The target is an NlpE C-terminal OB domain-containing protein from Lysobacter.

Target sequence: MNAARPLLLVAGLAATTTACATTPPAPTTTVRGQYVYMDGSHVLRPCGNATALWVVGDEDALEPLRTRSTAKSMAVGLPNQGVYAEVSGVLEPSDAVGYPQKLRATAADRLSDTLPETCAAG

Starting nanobody binder, numbered sequentially along the chain: ELQLVESGGGLVQAGGSLTVSCAASGFTFSSYAMGWSRQAPGKERELVAYISRSGITAYEDTVKGRFTISRDNAKNTLYLQMNSLKPEDTAMYYCARLGRFNGEKPYWGQGTQVTVSG

In silico complex, binder last:
């Protein structure tokens, strides 16, 4: 008994979820500036830029910054003292009032109690 | 329920030593940087000792070398060892939990009185 069936190769039109819903990863950047820890807030003021960044990230990235800012405040006897840092991460839009951007920090380097001359001038 | 309960305060002679303790409950103690603040009569509360989650410490300049902050994460307890005490160390001493993330306010206990005479 010969039953010849035509083989229909239906190319799977499984609707592939289009990749256009995914954006490319945002580039990592390093922001030089003055970091301040103030009552649970992590803020970075970039060198030469008046627009402060809301800083977020894992505690491992944030703890060195908080520790240095707190230590400076304790040493000088004044609250909310800022320290120089070079903070690496991804810039993202922010919902925080007064902060149009946030920095999702992954690392902080070159922490210093004094601002370099190049930071004050931009 | 979040609680910080200080103990071990008292009267001590100048040059003496005292340890104050803070029992913490109602939160993951090991996840927070901690500190000791003090408030003398007529003065603002000031942070005098700090310890990070990982055990990195910092001190106010006037207590450095005399005070030692430590933590026991297994017992949820914060300590302040105070040596070479001076009359100007007289204050109410507060255990402080520092905020980790944006919007998390610091939290203090009710404090323990330390009085240094002489």
């Amino acid at each position: 008994m010969n039953a010849a069936r035509p083989l229909l190769l239906v190319a799977g039109l499984a609707a592939t979820t289009t990749a256009c819903a995914t954006t490319p990863p945002a580039p990592t950047t390093t922001v030089r500036g003055q970091y301040v820890y103030m009552d649970g807030s992590h803020v970075l003021r970039p060198c030469g830029n008046a627009t402060a960044l809301w800083v977020v990230g894992d505690e491992d990235a944030l703890e060195p910054l908080r520790t240095r800012s707190t230590a400076k405040s304790m040493a000088v006897g004044l609250p909310n003292q800022g320290v120089y840092a070079e903070v690496s991460g991804v810039l993202e839009p922010s919902d925080a009032v007064g902060y149009p951007q946030k920095l999702r920090a992954t690392a902080a380097d070159r922490l210093s109690d004094t601002l370099p001359e190049t930071c004050a001038a931009g | 329920e979040l609680q910080l309960v200080e103990s071990g305060g008292g009267l001590v002679q100048a040059g003496g030593s005292l340890t104050v303790s803070c029992a913490a409950s109602g939160f993951t103690f090991s996840s927070y940087a901690m500190g000791w603040s003090r408030q003398a009569p007529g003065k603002e509360r000031e942070l005098v000792a700090y310890i990070s989650r990982s055990g990195i410490t910092a001190y106010e300049d006037t207590v450095k070398g005399r005070f030692t902050i430590s933590r026991d994460n297994a017992k949820n307890t914060l300590y302040l060892q105070m040596n070479s005490l001076k009359p100007e160390d007289t204050a109410m001493y507060y255990c402080a939990r520092l905020g980790r993330f944006n919007g998390e306010k610091p939290y203090w206990g009710q404090g323990t009185q330390v009085t240094v005479s002489g």

All structures and binding outcomes here are computed predictions about the interface, and none has been tested by experiment.

The first candidate carries p.Ser52Thr in the binder's CDR2, and computed binding goes down. In the parent sequence, Ser52 hydrogen-bonds to and rests against Glu63 on a target helix. Threonine keeps the hydroxyl, yet the candidate cannot be placed reliably on the target, so its extra methyl group may crowd the site.

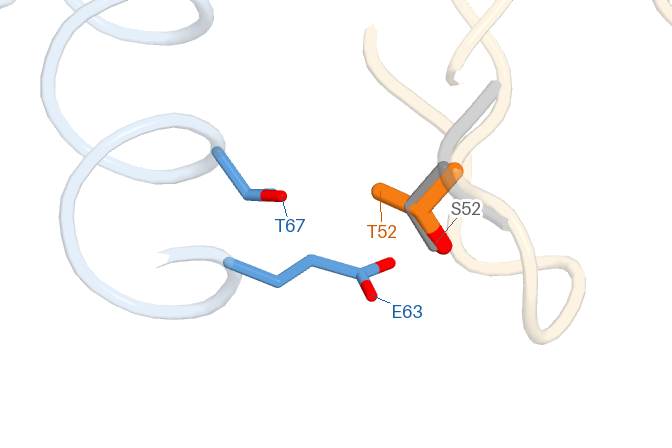
The p.Ser52Thr replacement is overlaid on the parent pose, with the old side chain gray, the new one orange, and target Glu63 and Thr67 blue. The close-ups each come from a single predicted structure, whose polar contacts are dashed; the description keeps to bonds found in a majority of the models.

With p.Ser54Ile, also in CDR2, computed binding goes up. The backbone of Ser54 hydrogen-bonds to target Glu63, whereas Ile54 only grazes that residue. The contacts do not explain the gain, though a branched side chain might favor a useful loop shape. This candidate becomes the parent sequence.

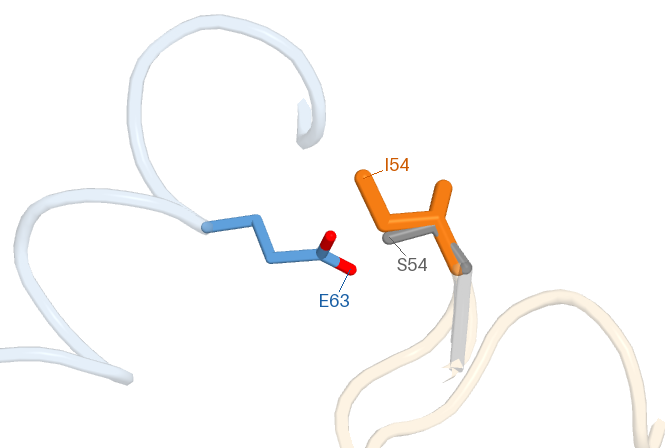
The p.Ser54Ile replacement is shown beside target Glu63.

Combining p.Tyr50Ile in CDR2 with p.Asn102Ile in CDR3 sends computed binding sharply down. Binder Tyr50 hydrogen-bonds to target Thr67 and lies along the helical residues Thr67, Thr70 and Met74. Binder Asn102 bonds to the target backbone at Gly40, His42 and Val55 and leans on Trp54. Isoleucine can supply none of the side-chain hydrogen bonds, and no dependable pose emerges, but the two effects cannot be separated.

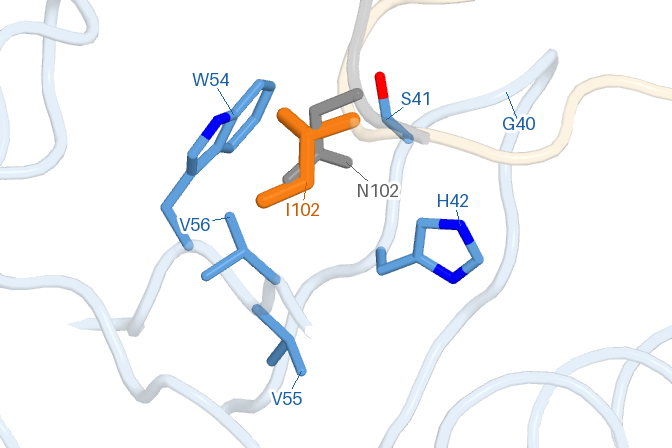
The p.Asn102Ile replacement is overlaid on the parent pose near target Gly40, His42, Trp54 and Val55.

The pair p.Arg53Asp in CDR2 and p.Gly99Ile in CDR3 takes computed binding far down. Binder Arg53 forms salt bridges with target Asp60 and Glu63, so aspartate would put a negative charge against an acidic patch. The backbone of binder Gly99 bonds to target Tyr37, where a bulky side chain may not fit. Either change could account for the uncertain placement of this candidate.

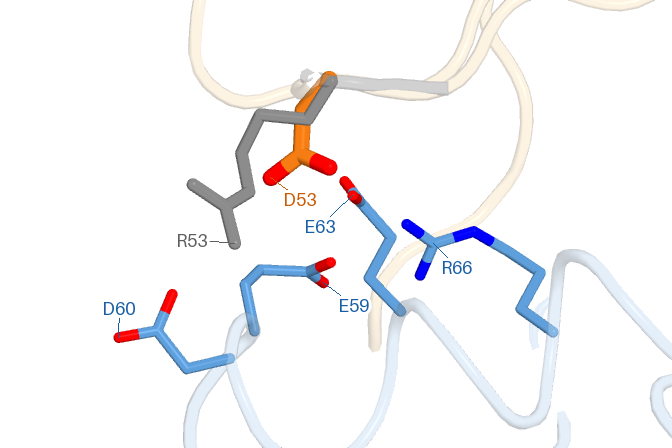
The p.Arg53Asp replacement is laid onto the parent pose beside target Glu59, Asp60, Glu63 and Arg66.

After p.Ile54Val, computed binding stays about level. Valine, like isoleucine, makes only glancing contact with target Glu63, which suggests that the extra carbon of isoleucine contributes little. The parent sequence keeps Ile54.

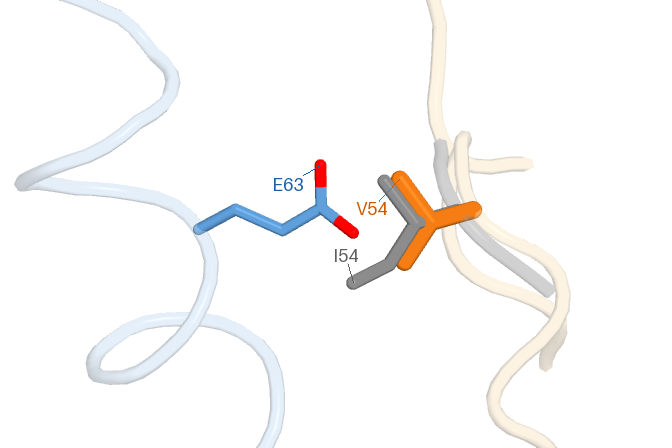
The p.Ile54Val replacement appears next to target Glu63.

The CDR3 replacement p.Arg100Tyr brings computed binding steeply down. Binder Arg100 hydrogen-bonds through its backbone to target His42 and lies against Glu59, while the tyrosine candidate has no trustworthy pose. Since tyrosine has the same backbone, the side chain is the likely cause: a flexible, positive group may suit the surroundings of Glu59 better than a rigid ring.

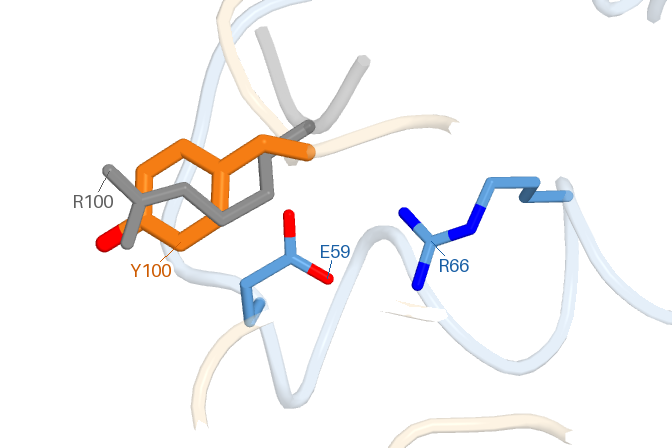
The p.Arg100Tyr replacement is superimposed on the parent pose with target Glu59 and Arg66.

When p.Arg100Ser accompanies p.Asn102Pro, computed binding goes down by a wide margin. Serine is probably too short to reach target Glu59 as Arg100 does. Proline removes the amide with which Asn102 bonds to the backbone of target His42 and Val55, and it also constrains the loop. No reliable complex is predicted, and the share of each replacement is unknown.

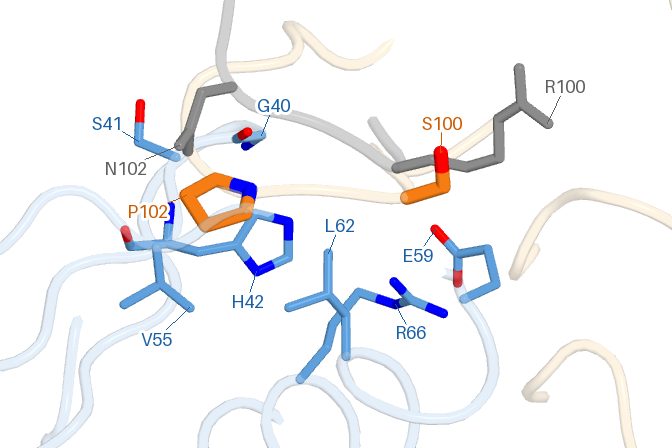
The p.Asn102Pro and p.Arg100Ser replacements are overlaid on the parent pose near target Gly40, His42, Val55 and Glu59.

For p.Ala58Trp with p.Tyr59Leu, both in CDR2, computed binding goes down heavily. Binder Ala58 sits against target Ala71, and binder Tyr59 just brushes Met74. The candidate finds no convincing pose, plausibly because tryptophan cannot fit where two alanines meet, although losing the tyrosine may also matter.

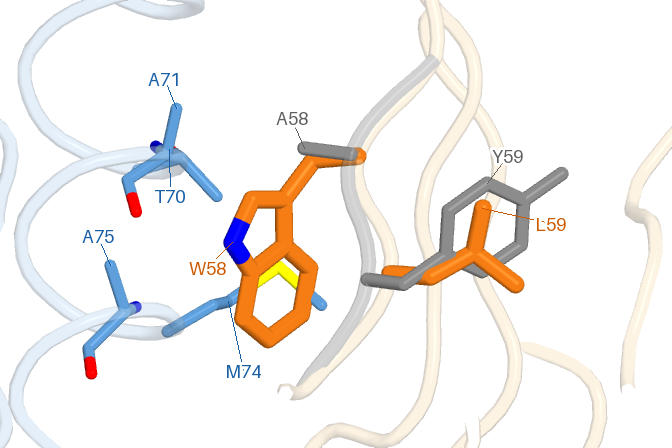
The p.Ala58Trp and p.Tyr59Leu replacements are placed on the parent pose alongside target Thr70, Ala71, Met74 and Ala75.

A candidate bearing p.Arg100Asn and p.Asn102Trp sees computed binding go far down. Position 100 loses the long, positive side chain that meets target Glu59. Position 102 trades a compact amide, bonded to the target strands at His42 and Val55, for a large ring system. The pose is unresolved, so lost contacts and crowding both remain possible explanations.

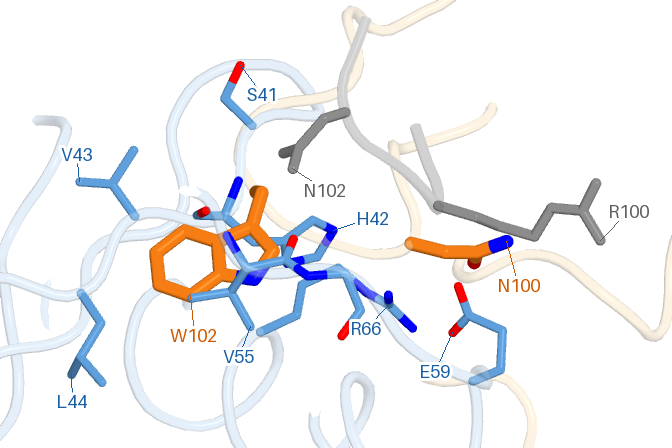
The p.Asn102Trp and p.Arg100Asn replacements are laid onto the parent pose near target Ser41, His42, Val55 and Glu59.

Pairing p.Ser31Met in CDR1 with p.Gly99Pro in CDR3 drives computed binding sharply down. Binder Ser31 has no persistent target contact, whereas the Gly99 backbone bonds to target Tyr37. Proline lacks a backbone NH and cannot adopt many glycine conformations. It is therefore the likelier reason that no firm pose is found, though it is not tested alone.

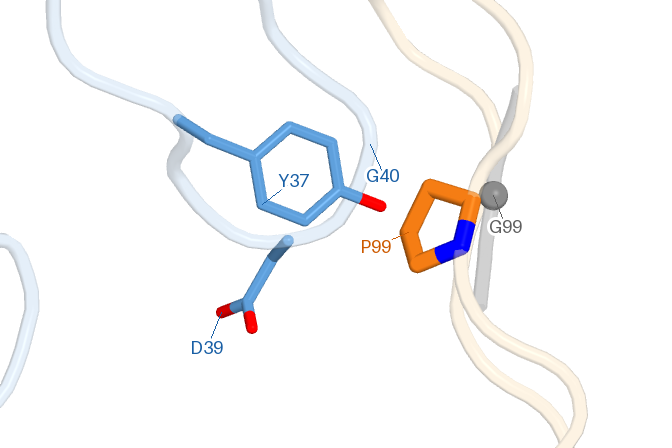
The p.Gly99Pro replacement is overlaid on the parent pose with target Tyr37, Asp39 and Gly40.

With p.Phe101Lys and p.Asn102Pro together, computed binding goes down steeply. Binder Phe101 only skims target Gly40 and His42, while Asn102 is hydrogen-bonded to the target backbone. Both candidates containing Pro102 lack a reliable pose, which points toward the proline without excluding an effect of the lysine.

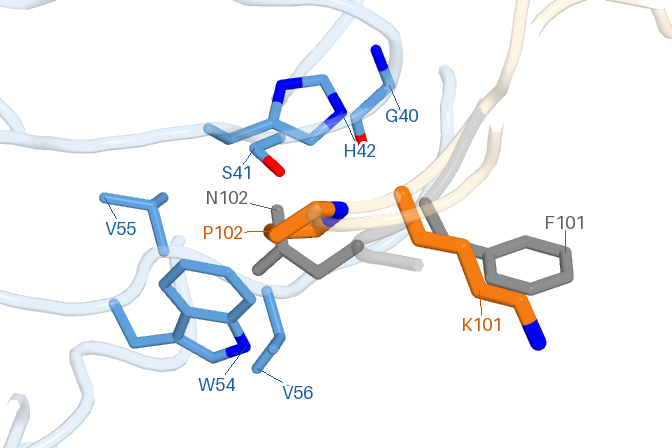
The p.Asn102Pro and p.Phe101Lys replacements are superimposed on the parent pose near target Gly40, His42, Trp54 and Val55.

On its own, p.Tyr50Phe takes computed binding far down. Phenylalanine retains the ring that lies along target Thr67, Thr70 and Met74 but lacks the hydroxyl that bonds to Thr67. The binder can no longer be positioned with confidence, suggesting that this hydrogen bond helps to seat CDR2 on the helix.

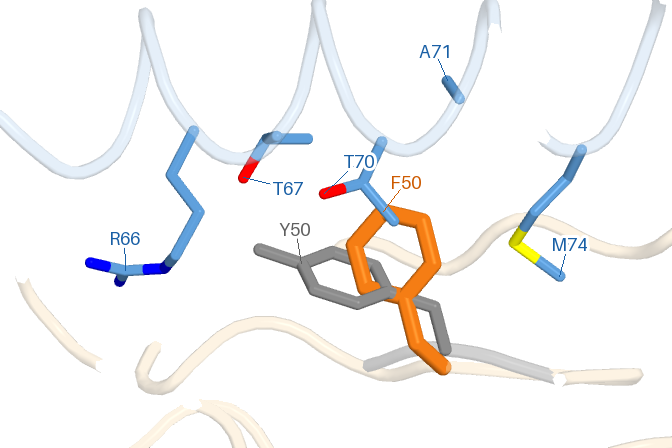
The p.Tyr50Phe replacement is laid onto the parent pose beside target Thr67, Thr70 and Met74.

Introducing p.Leu98Phe and p.Pro106Arg into CDR3 moves computed binding up. Leu98 lightly touches target Tyr37, and the larger Phe98 also brushes Arg66 and Thr70. Pro106 rests on target Asp39, whereas Arg106 hydrogen-bonds to it through the backbone, possibly using the NH that proline lacks. Nearby, binder Lys105 gains contact with Asp39, Gly103 takes over from Asn102 in pairing with the target Gly40 backbone, and Asn102 loses its bond to His42. The loop appears to resettle, and neither replacement can be credited alone. Both enter the parent sequence.

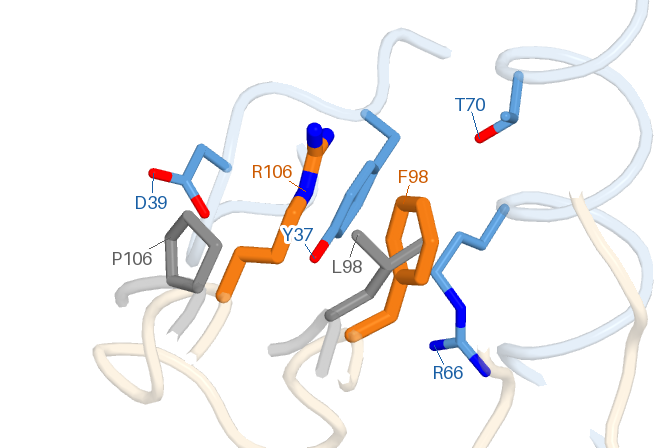
The p.Leu98Phe and p.Pro106Arg replacements are shown with target Tyr37, Asp39, Arg66 and Thr70.

Adding p.Phe101Arg and p.Gly103Tyr sends computed binding up by a large margin. Position 101 stays peripheral, exchanging a faint contact with target Gly40 for one with His42. Tyr103 preserves the backbone pairing with Gly40 and adds packing against target Trp54. Binder Asn102 also regains its bond to the His42 backbone, and Lys105 now meets Gly40. The new aromatic contact is a plausible source of the gain, although it is not isolated. This candidate becomes the parent sequence.

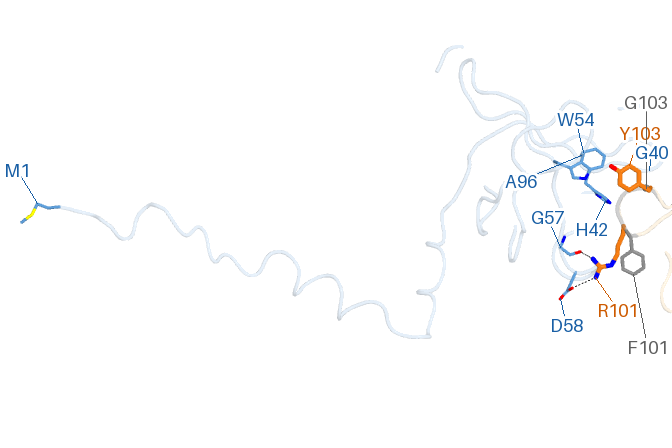
The p.Gly103Tyr and p.Phe101Arg replacements appear among target residues including Gly40, His42 and Trp54.

Under p.Arg53Lys plus p.Arg101Ser, computed binding goes down sharply. Lys53 only grazes target Glu59, Asp60 and Glu63, without the salt bridges that Arg53 makes. Ser101 lightly touches His42, as Arg101 does, along with Glu59 and Leu62. Packing is also lost between binder Ser52 and target Glu63, and between binder Lys105 and target Gly40. The acidic patch may need the reach and broad guanidinium group of arginine as well as its charge, but position 101 could contribute.

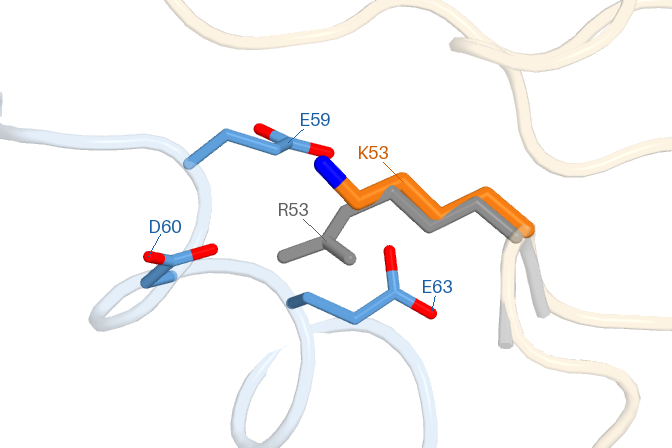
The p.Arg53Lys replacement is shown beside target Glu59, Asp60 and Glu63.

The single replacement p.Tyr50Glu pushes computed binding far down. Tyr50 offers target Thr67 a hydrogen bond and covers Thr70 and Met74, whereas the glutamate candidate yields no dependable complex. A shorter, charged side chain is probably a poor match for this partly nonpolar helix face.

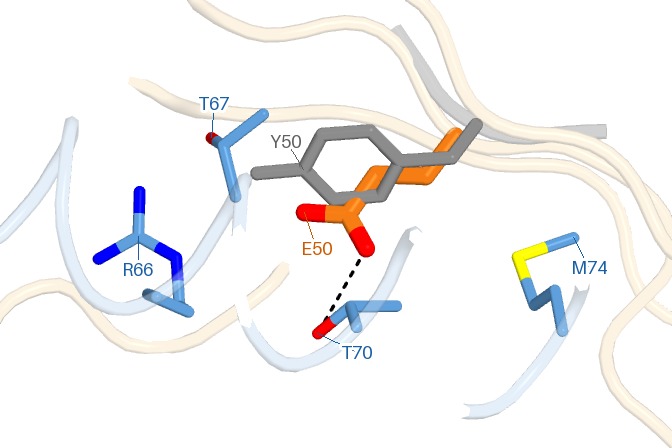
The p.Tyr50Glu replacement is drawn with target Arg66, Thr67, Thr70 and Met74.

When p.Tyr50Phe is combined with p.Asn102Gly, computed binding goes down heavily. Phe50 still lies against target Thr67, Thr70 and Met74, but the hydrogen bond is gone. Gly102 pairs with the target Gly40 backbone and gives up the contacts of asparagine with His42, Val55 and Trp54. Binder Tyr103 loses its bond to Gly40, and Lys105 its packing against Asp39 and Gly40. Because p.Tyr50Phe alone is damaging in an earlier parent sequence, the cost of the glycine is unclear.

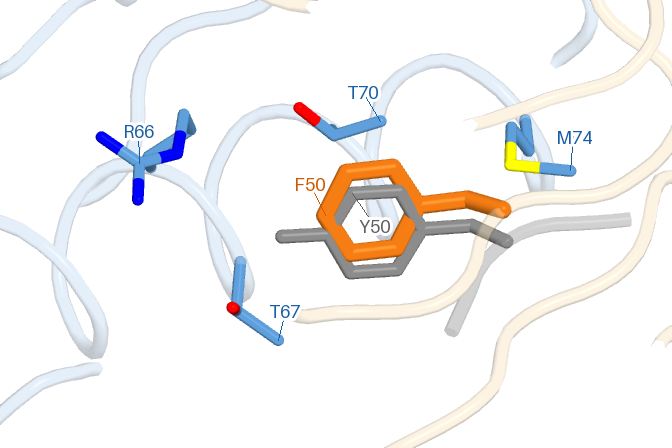
The p.Tyr50Phe replacement appears alongside target Arg66, Thr67, Thr70 and Met74.

With p.Ile54Gly in CDR2 and p.Lys105Ser in CDR3, computed binding goes steeply down. Gly54, like Ile54, merely brushes target Glu63. Lys105 lies against the target loop at Asp39 and Gly40, while Ser105 makes no lasting contact. Losing a long, positive side chain beside an aspartate may explain the result, but glycine could also loosen CDR2.

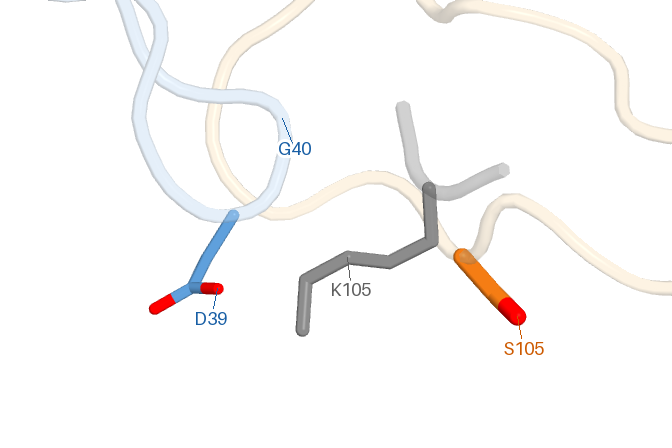
The p.Lys105Ser replacement is shown near target Asp39 and Gly40.

The best candidate overall carries p.Ser54Ile, p.Leu98Phe, p.Phe101Arg, p.Gly103Tyr and p.Pro106Arg. Its computed binding is far above that of the starting design, and its interface is predicted with confidence.

Final sequence: ELQLVESGGGLVQAGGSLTVSCAASGFTFSSYAMGWSRQAPGKERELVAYISRIGITAYEDTVKGRFTISRDNAKNTLYLQMNSLKPEDTAMYYCARFGRRNYEKRYWGQGTQVTVSG

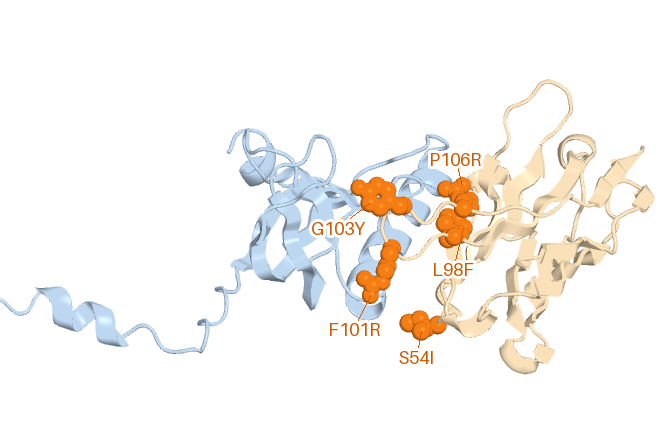
The whole final complex has the target in pale blue and the binder in pale orange, with side chains that differ from the start as orange spheres.

The predictions favor a binder that holds the target's helical surface with CDR2 and its strands and adjoining loop with CDR3. In CDR2, they favor tyrosine at position 50, with its ring along target Thr67, Thr70 and Met74 and its hydroxyl bonded to Thr67. A small serine at 52 suits target Glu63, and arginine at 53 bridges Asp60 and Glu63. Isoleucine and valine serve about equally at 54 despite minimal contact. Binder Ala58 and framework Leu47 complete this side against target Ala71 and Met74, respectively.

In CDR3, the favored pattern keeps Gly99, places Arg100 against target Glu59 and His42, and uses the Asn102 amide to bond to the target backbone at His42 and Val55. Aromatic residues flank this stretch, with Phe98 settled against target Tyr37 and Thr70 in the final model and Tyr103 against Trp54. Binder Lys105 and the backbones of Tyr103 and Arg106 engage the target loop at Asp39 and Gly40.

Single replacements argue against removing the hydroxyl or ring at binder position 50, adding a branch at 52, or placing tyrosine at 100. Less directly, because the evidence comes from paired replacements, the predictions also disfavor aspartate or lysine at 53, bulk at 58 or 99, proline at 99 or 102, any loss of the Asn102 amide, and a short side chain at 105.